Designing a minibinder for ribonuclease P protein component 4

The target is ribonuclease P protein component 4, from Archaea.

Target sequence: MNQRKKYAQRIARERIKILFSLAQERALEGDEELARRYVEHMVNLSKKYNVRIPRDMKRMYCKKCHTFLLPGKTAQVRLKKGKVVIKCLRCGAYKRYVYRK

Starting binder sequence: MDEDEVIALAEAFFMRLGNLQSNKEARERMLEKFREALERGDGGKVRFWVKTKKGKWVEFSIEIDDDDE

This is the structural model for those sequences.
Amino acid sequence: MNQRKKYAQRIARERIKILFSLAQERALEGDEELARRYVEHMVNLSKKYNVRIPRDMKRMYCKKCHTFLLPGKTAQVRLKKGKVVIKCLRCGAYKRYVYRK
Amino acid sequence: MDEDEVIALAEAFFMRLGNLQSNKEARERMLEKFREALERGDGGKVRFWVKTKKGKWVEFSIEIDDDDE
Repeated sequence: MNQRKKYAQRIARERIKILFSLAQERALEGDEELARRYVEHMVNLSKKYNVRIPRDMKRMYCKKCHTFLLPGKTAQVRLKKGKVVIKCLRCGAYKRYVYRK
Repeated sequence: MDEDEVIALAEAFFMRLGNLQSNKEARERMLEKFREALERGDGGKVRFWVKTKKGKWVEFSIEIDDDDE
């Protein structure tokens, strides 16, 4: 067990939470490019330290182009029976989530 | 798609939008817009407004689509 690796992973998780909050704040203020760069940083931290980004955060950005997804602005969100379909309006990528009761 | 399913999906994906997580009134206003769309019975685009922490109003839209069944 490597305590320095566990400590670095804890720091990375904390930074990912901060970067997500910054990305959301910038996206809500209309600064899409800066929001995208914050998403890129959090994805890079996740890869570097092998730490998982929580699902509720992953739903809010495009995996392909890292655009922060805002319904009706940067993303088309459609509610269908049993699922949610999200289209990124910047790169056209689709994402589907199955709803489980 | 019934009202309970639409509400659950909207909540699952929008708990982190603006002040919705901490603002019961904004959440209830959003859910009322979904209820109104369902009562019309034609689905379609649901628009609602969320106030940011800086006081800016941001409009969102979500589509209810029953055609793929």

Every structure and binding outcome here is a computed prediction, and nothing has been measured.

The first variant gives the binder methionine in place of Leu38, in its second helix, and leucine in place of Asp66, in a loop. Computed binding goes up. Neither position touches the target steadily before or after, so the contacts do not explain the gain. Both mutations are carried forward in the best design so far.

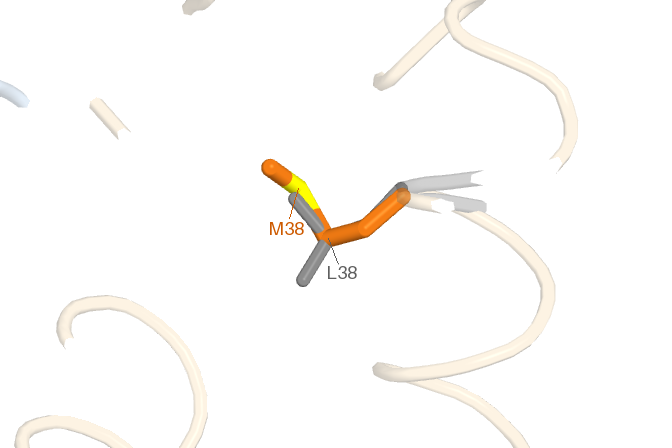
Methionine in place of Leu38, with the old side chain gray and the new one orange; target residues, blue in the close-ups, are too distant to appear here. Throughout, dashed lines are the polar contacts of just the one model drawn; the discussion ignores those that don't recur across predictions.

With alanine in place of the binder's loop residue Leu17 and asparagine in place of Phe34, in the second helix, computed binding goes down sharply. Leu17 rests on the target's Met60 and Pro71, whereas alanine lies against Phe20 and Asp56. Asparagine loses the phenylalanine's hold on the target's Leu79. Giving up nonpolar packing in both places is the likely cost, though the shares cannot be separated.

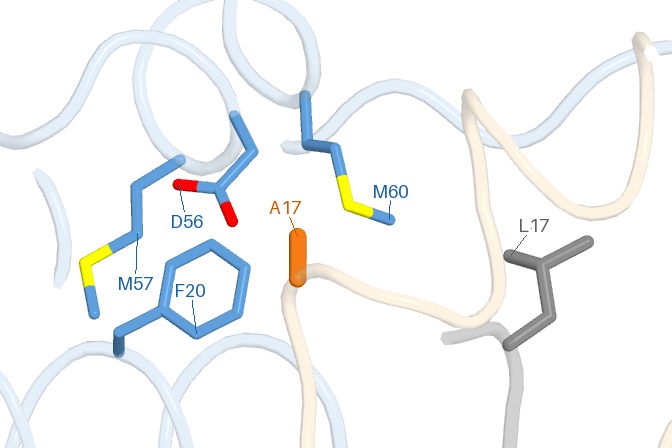
Alanine in place of Leu17 near target Phe20, Asp56 and Met60, with the old binder overlaid on the new pose.

Next, the binder's first helix takes valine in place of Leu9 and methionine in place of Phe13. Computed binding goes down. The shorter valine keeps the target's Leu79 and Tyr99 but no longer reaches Val84. Methionine keeps the target's Arg59 and Val84 but loses Tyr97 and Tyr99, which suggests that these slimmer side chains fill the surface less well.

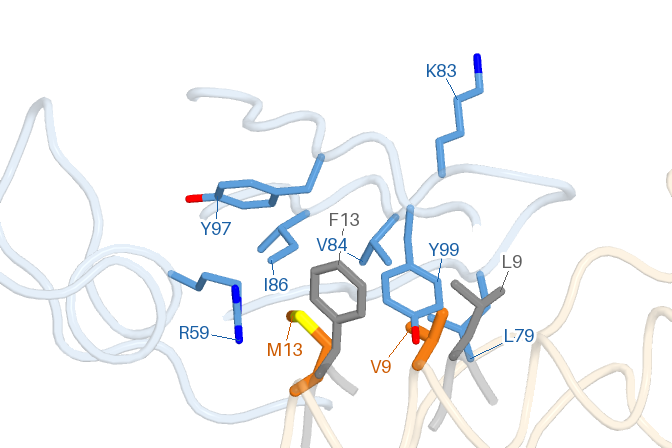
Valine in place of Leu9 and methionine in place of Phe13, among target Arg59, Leu79, Val84, Tyr97 and Tyr99.

Histidine in place of Ser61 and tryptophan in place of Glu63, both in the binder's second strand, leave computed binding about the same. Tryptophan gives up a hydrogen bond to the target's Gln76 and a salt bridge to Arg78, while histidine adds packing on Gly72. Backbone hydrogen bonds persist from position 61 to the target's Pro71 and Gly72, and from 63 to Val77 and Leu79. Such pairing needs no particular side chain, which may explain the tolerance. Neither mutation is kept.

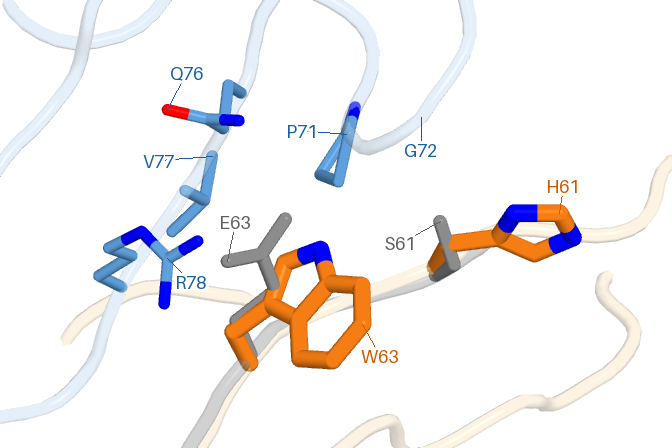
Histidine in place of Ser61 and tryptophan in place of Glu63, beside target Pro71, Gly72, Gln76 and Arg78.

When asparagine goes in place of the binder's Leu17, on its own, computed binding goes down. The polar side chain leaves the target's Met60 and Pro71 for Gln24. The binder's Phe13 also shifts, from the target's Arg59, Val84 and Tyr97 to Pro71 and Val77. Removing the loop's nonpolar anchor with nothing to replace it seems to unsettle the adjoining helix.

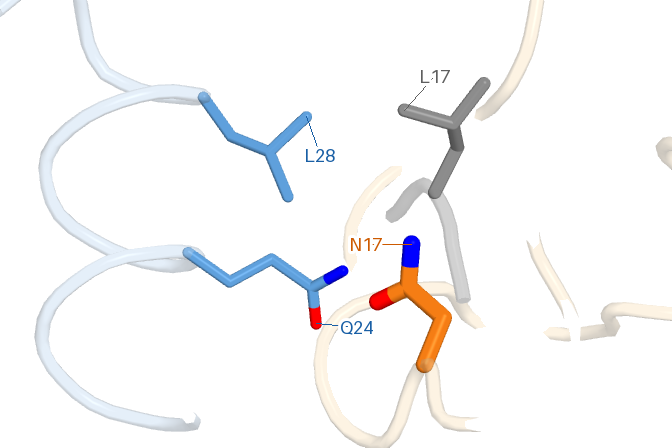
Asparagine in place of Leu17 near target Gln24 and Leu28, with the old binder overlaid on the new pose.

Another variant has tyrosine in place of Leu17 and glutamate in place of Lys53, both in binder loops. Computed binding goes down. Tyrosine covers the target's Met60, Leu70 and Pro71 and hydrogen bonds to the backbone of Leu69. However, position 53 loses its hydrogen bond to the target's Ser21, and the binder's Gly18 loses its backbone bond to Gln24. These losses may outweigh the ring's contacts, but neither mutation can be blamed alone.

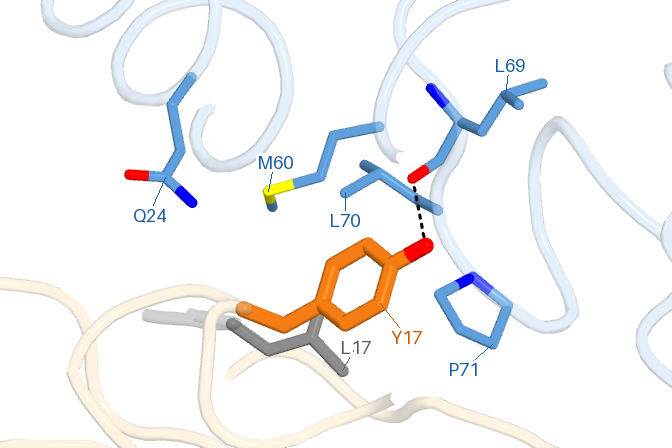
Tyrosine in place of Leu17, with target Gln24, Met60, Leu69, Leu70 and Pro71.

Computed binding goes down with valine in place of Leu9 and glutamine in place of Ala12, in the binder's first helix. Valine loses the target's Tyr99. Glutamine trades alanine's backbone hydrogen bond to the target's Arg59 for packing on that residue and a hydrogen bond to Tyr97. The binder's Phe13 moves toward the target's Met60 and Pro71, so the new polar contact may come at the expense of the helix's fit.

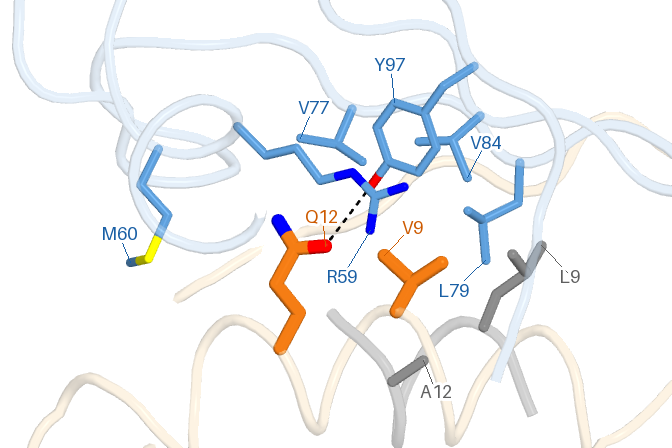
Valine in place of Leu9 and glutamine in place of Ala12 near target Arg59, Val84 and Tyr97, with the old binder overlaid on the new pose.

Glutamine in place of the binder's Glu63 makes little difference to computed binding and is not kept. The salt bridge to the target's Arg78 and the contacts with Gln76 disappear, while backbone pairing and packing on Arg78 remain. This single mutation indicates that the charge is dispensable.

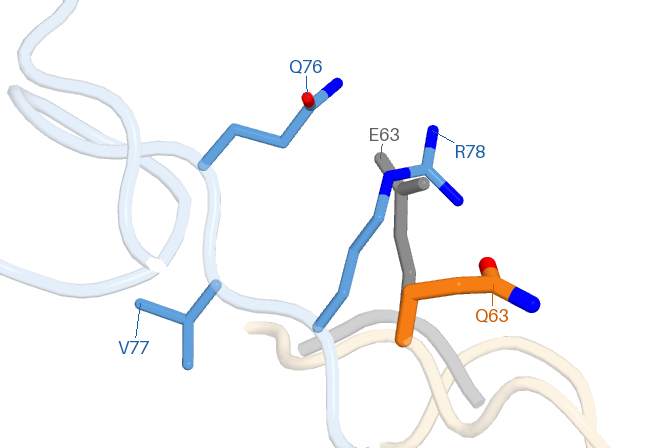
Glutamine in place of Glu63, beside target Gln76, Val77 and Arg78.

The binder next takes leucine in place of Phe13 and tyrosine in place of Arg16, in the loop after the first helix. Computed binding goes down by a large margin. Leucine loses the ring's contacts and only grazes the target's Val77 and Leu79. Arg16 forms a salt bridge with the target's Asp56, bonds to Gln24 through its backbone and lies on Phe20 and Met60; the uncharged tyrosine instead meets Arg59 and Ile86. Disrupting these neighboring footholds together probably explains the size of the drop.

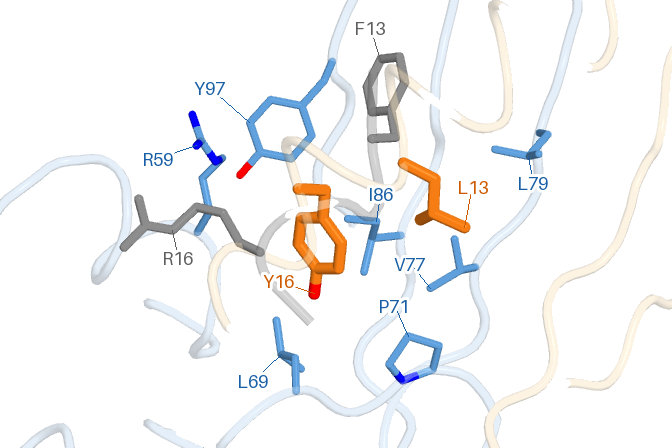
Leucine in place of Phe13 and tyrosine in place of Arg16 near target Arg59, Val77, Leu79 and Ile86, with the old binder overlaid on the new pose.

With valine in place of Ala8, in the binder's first helix, and tyrosine in place of Phe60, in its second strand, computed binding goes down. Position 8 has no lasting contact either way, and either ring at 60 sits on the target's Leu28, Leu70 and Pro71. A hydroxyl may suit that nonpolar patch poorly, and hydrogen bonds to the target's Gln24 and Glu29 are lost elsewhere, but the cause is uncertain.

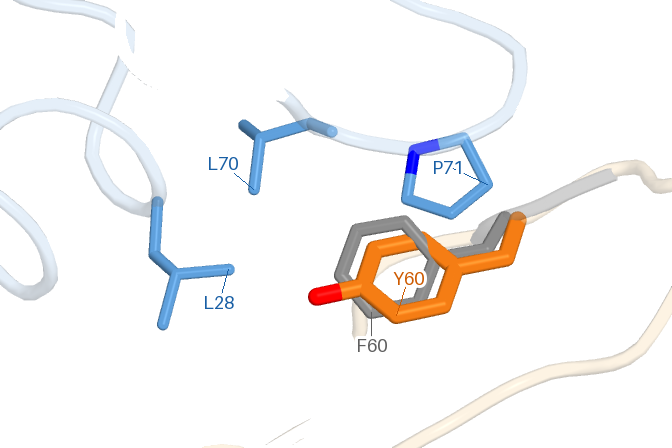
Tyrosine in place of Phe60, against target Leu28, Leu70 and Pro71.

Computed binding holds about level with glutamine in place of Asp65, in the binder's second strand. The salt bridge to the target's Lys80 goes, but packing on Lys80 and backbone pairing with Leu79 stay. This charge appears to contribute little, perhaps because water competes for it. The best design so far retains aspartate.

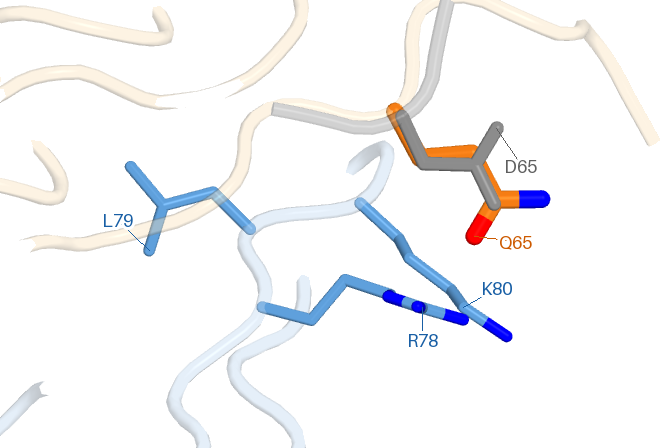
Glutamine in place of Asp65, beside target Arg78, Leu79 and Lys80.

Tyrosine in place of Phe14, in the binder's first helix, is then paired with histidine in place of Ser61. Computed binding goes down. The ring shifts from the target's Val77 and Leu79 to Pro71 and Val77, while histidine preserves the backbone pairing. Since histidine was tolerated in an earlier pair, suspicion falls on the hydroxyl in nonpolar surroundings, though it is not tested alone.

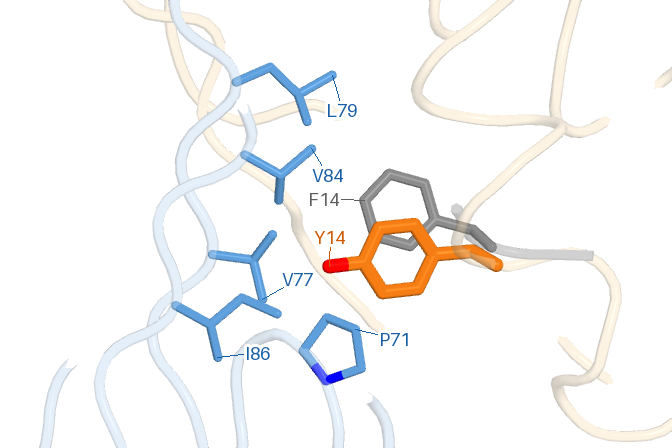
Tyrosine in place of Phe14, among target Pro71, Val77, Leu79 and Val84.

When the binder has tyrosine in place of Phe13 and leucine in place of Glu63, computed binding goes down. Leucine maintains the strand pairing. Tyrosine moves from the target's Arg59, Val84, Tyr97 and Tyr99 to Pro71, Val77 and Ile86, and the binder's following loop loses its backbone bonds to the target's Gln24. Given the earlier tolerance at 63, the tyrosine is the likelier cause.

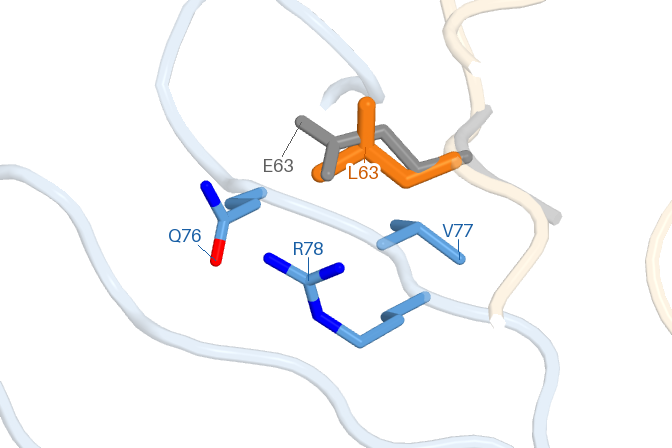
Leucine in place of Glu63, beside target Gln76, Val77 and Arg78.

The next variant has leucine in place of the binder's Phe34 and histidine in place of Val58, in the second strand. Computed binding goes down. Leucine scarcely reaches the target's Leu79, where the larger ring makes firm contact. Histidine stays on the target's Leu28 and bonds to its backbone, but loses Lys73. Either the thinner packing at 34 or the added bulk at 58 could be responsible.

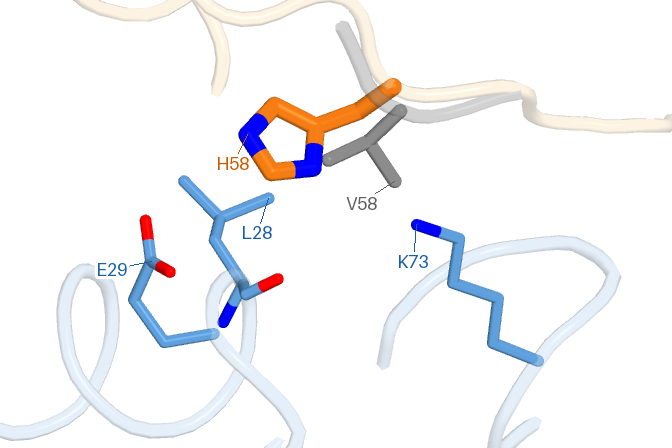
Histidine in place of Val58, near target Leu28, Glu29 and Lys73.

Alanine in place of the binder's Val58 leaves computed binding essentially unchanged. It loses the target's Lys73 and only brushes Leu28, but the binder's Phe60 picks up Lys73. Valine's packing therefore looks replaceable, although valine stays in the design.

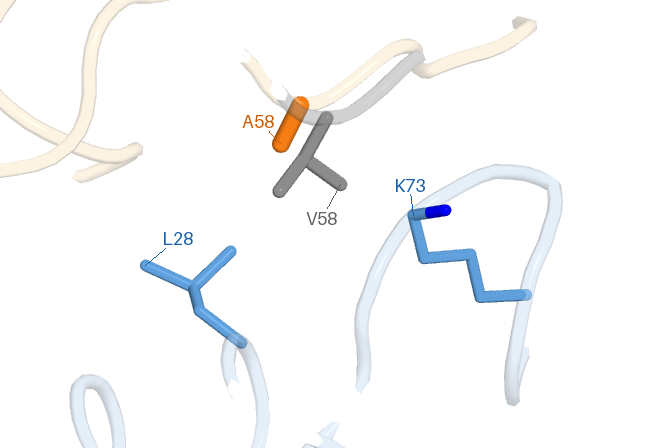
Alanine in place of Val58, near target Leu28 and Lys73.

With tryptophan in place of the binder's Leu9 and asparagine in place of Lys56, in the second strand, computed binding goes down steeply. Asparagine turns a glancing contact with the target's Glu29 into a hydrogen bond. Tryptophan keeps the target's Leu79 and Val84 but exchanges Tyr99 for Val77, and the binder's Phe13 leaves the target's Arg59 and Val84. The bulky ring may be displacing the helix, though the paired mutation leaves this unproven.

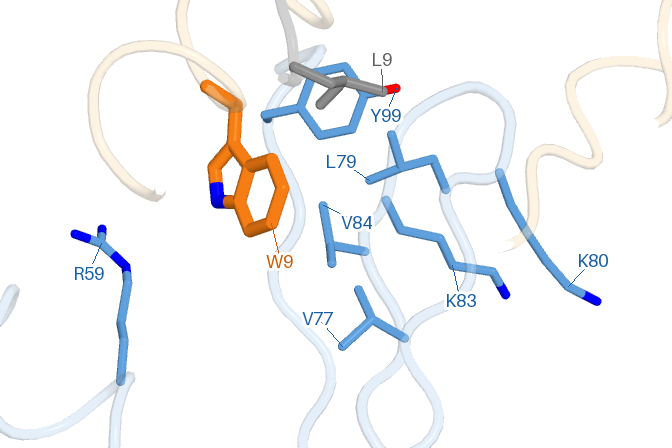
Tryptophan in place of Leu9, among target Val77, Leu79, Val84 and Tyr99.

Valine in place of Ile62, in the binder's second strand, makes computed binding go up. Both side chains sit on the target's Pro71, Val77 and Leu79, so the contacts offer no clear reason. One methyl group fewer may let the strand settle more comfortably. Val62 joins the best design so far.

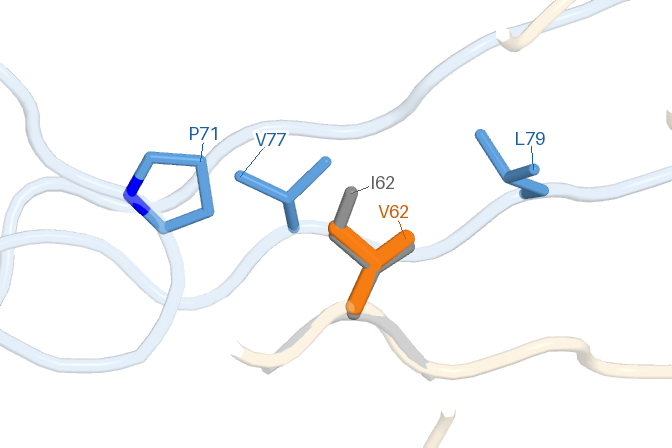
Valine in place of Ile62, against target Pro71, Val77 and Leu79.

Now the binder's loop takes asparagine in place of Leu17 and tyrosine in place of Gly18. Computed binding goes up, and both mutations are carried forward. Asparagine keeps the target's Met60 but loses Pro71. Tyrosine retains glycine's backbone bond to the target's Gln24, covers Met60, Leu70 and Pro71, and hydrogen bonds to the backbone of Leu69. Asparagine alone was unfavorable before Val62 was adopted, so the ring plausibly takes over the anchoring role. Tyrosine at 17 reached the same patch, but that variant lost the Gln24 bond and also changed Lys53.

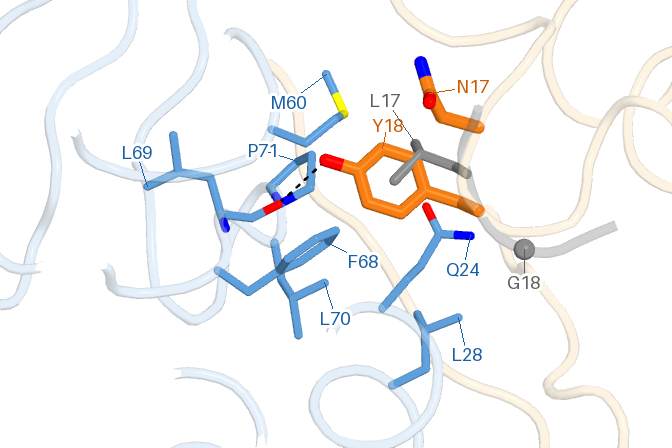
Asparagine in place of Leu17 and tyrosine in place of Gly18, with target Gln24, Met60, Leu69, Leu70 and Pro71.

Proline in place of Lys45, in the binder's first strand, leaves computed binding about where it was. Neither residue has a lasting contact with the target, which fits the lack of effect. The mutation is not kept.

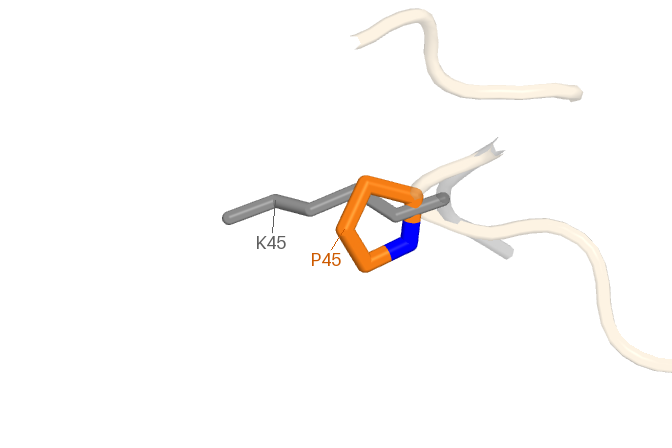
Proline in place of Lys45, with no target residue near enough to show.

The best design overall carries Asn17, Tyr18, Met38, Val62 and Leu66. Its computed binding is far above that of the starting binder, and its interface is predicted with confidence.

Final binder sequence: MDEDEVIALAEAFFMRNYNLQSNKEARERMLEKFREAMERGDGGKVRFWVKTKKGKWVEFSVEIDLDDE

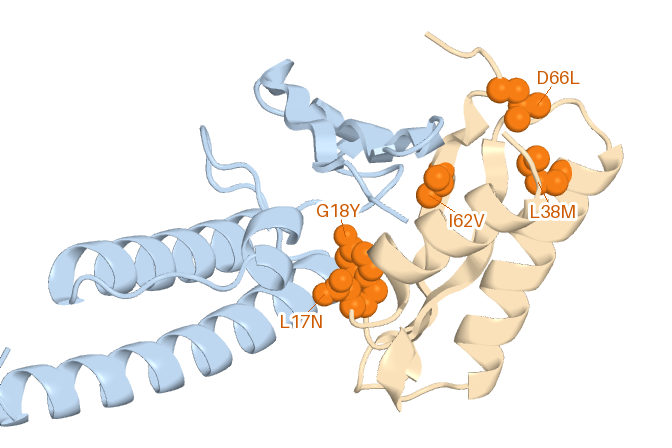
The final complex, with the target pale blue, the binder pale orange and the side chains that differ from the start shown as orange spheres.

Against this target, the predictions favor backbone pairing combined with well-fitted nonpolar side chains. Binder positions 61, 63 and 65 pair with the target's Pro71, Gly72, Val77 and Leu79; their side chains can vary, and the salt bridges there seem optional. Between them, position 62 does better with valine than isoleucine against the target's Val77 and Leu79.

The target's Met60, Leu70 and Pro71 appear to need cover from the binder's loop, best supplied here by Tyr18 alongside Asn17, with hydrogen bonds to the target's Gln24 and Leu69. The predictions also favor keeping the binder's Leu9 against the target's Leu79 and Tyr99, Phe13 against Val84, Phe14 against Pro71, Phe34 against Leu79, and Phe60 against Leu28, Leu70 and Pro71.

They disfavor leaving the loop without a nonpolar anchor, shrinking or enlarging the binder's Leu9, and replacing those phenylalanines with slimmer side chains or tyrosine. Most of these cautions come from paired mutations, so they apply more firmly to the overall pattern than to any single position.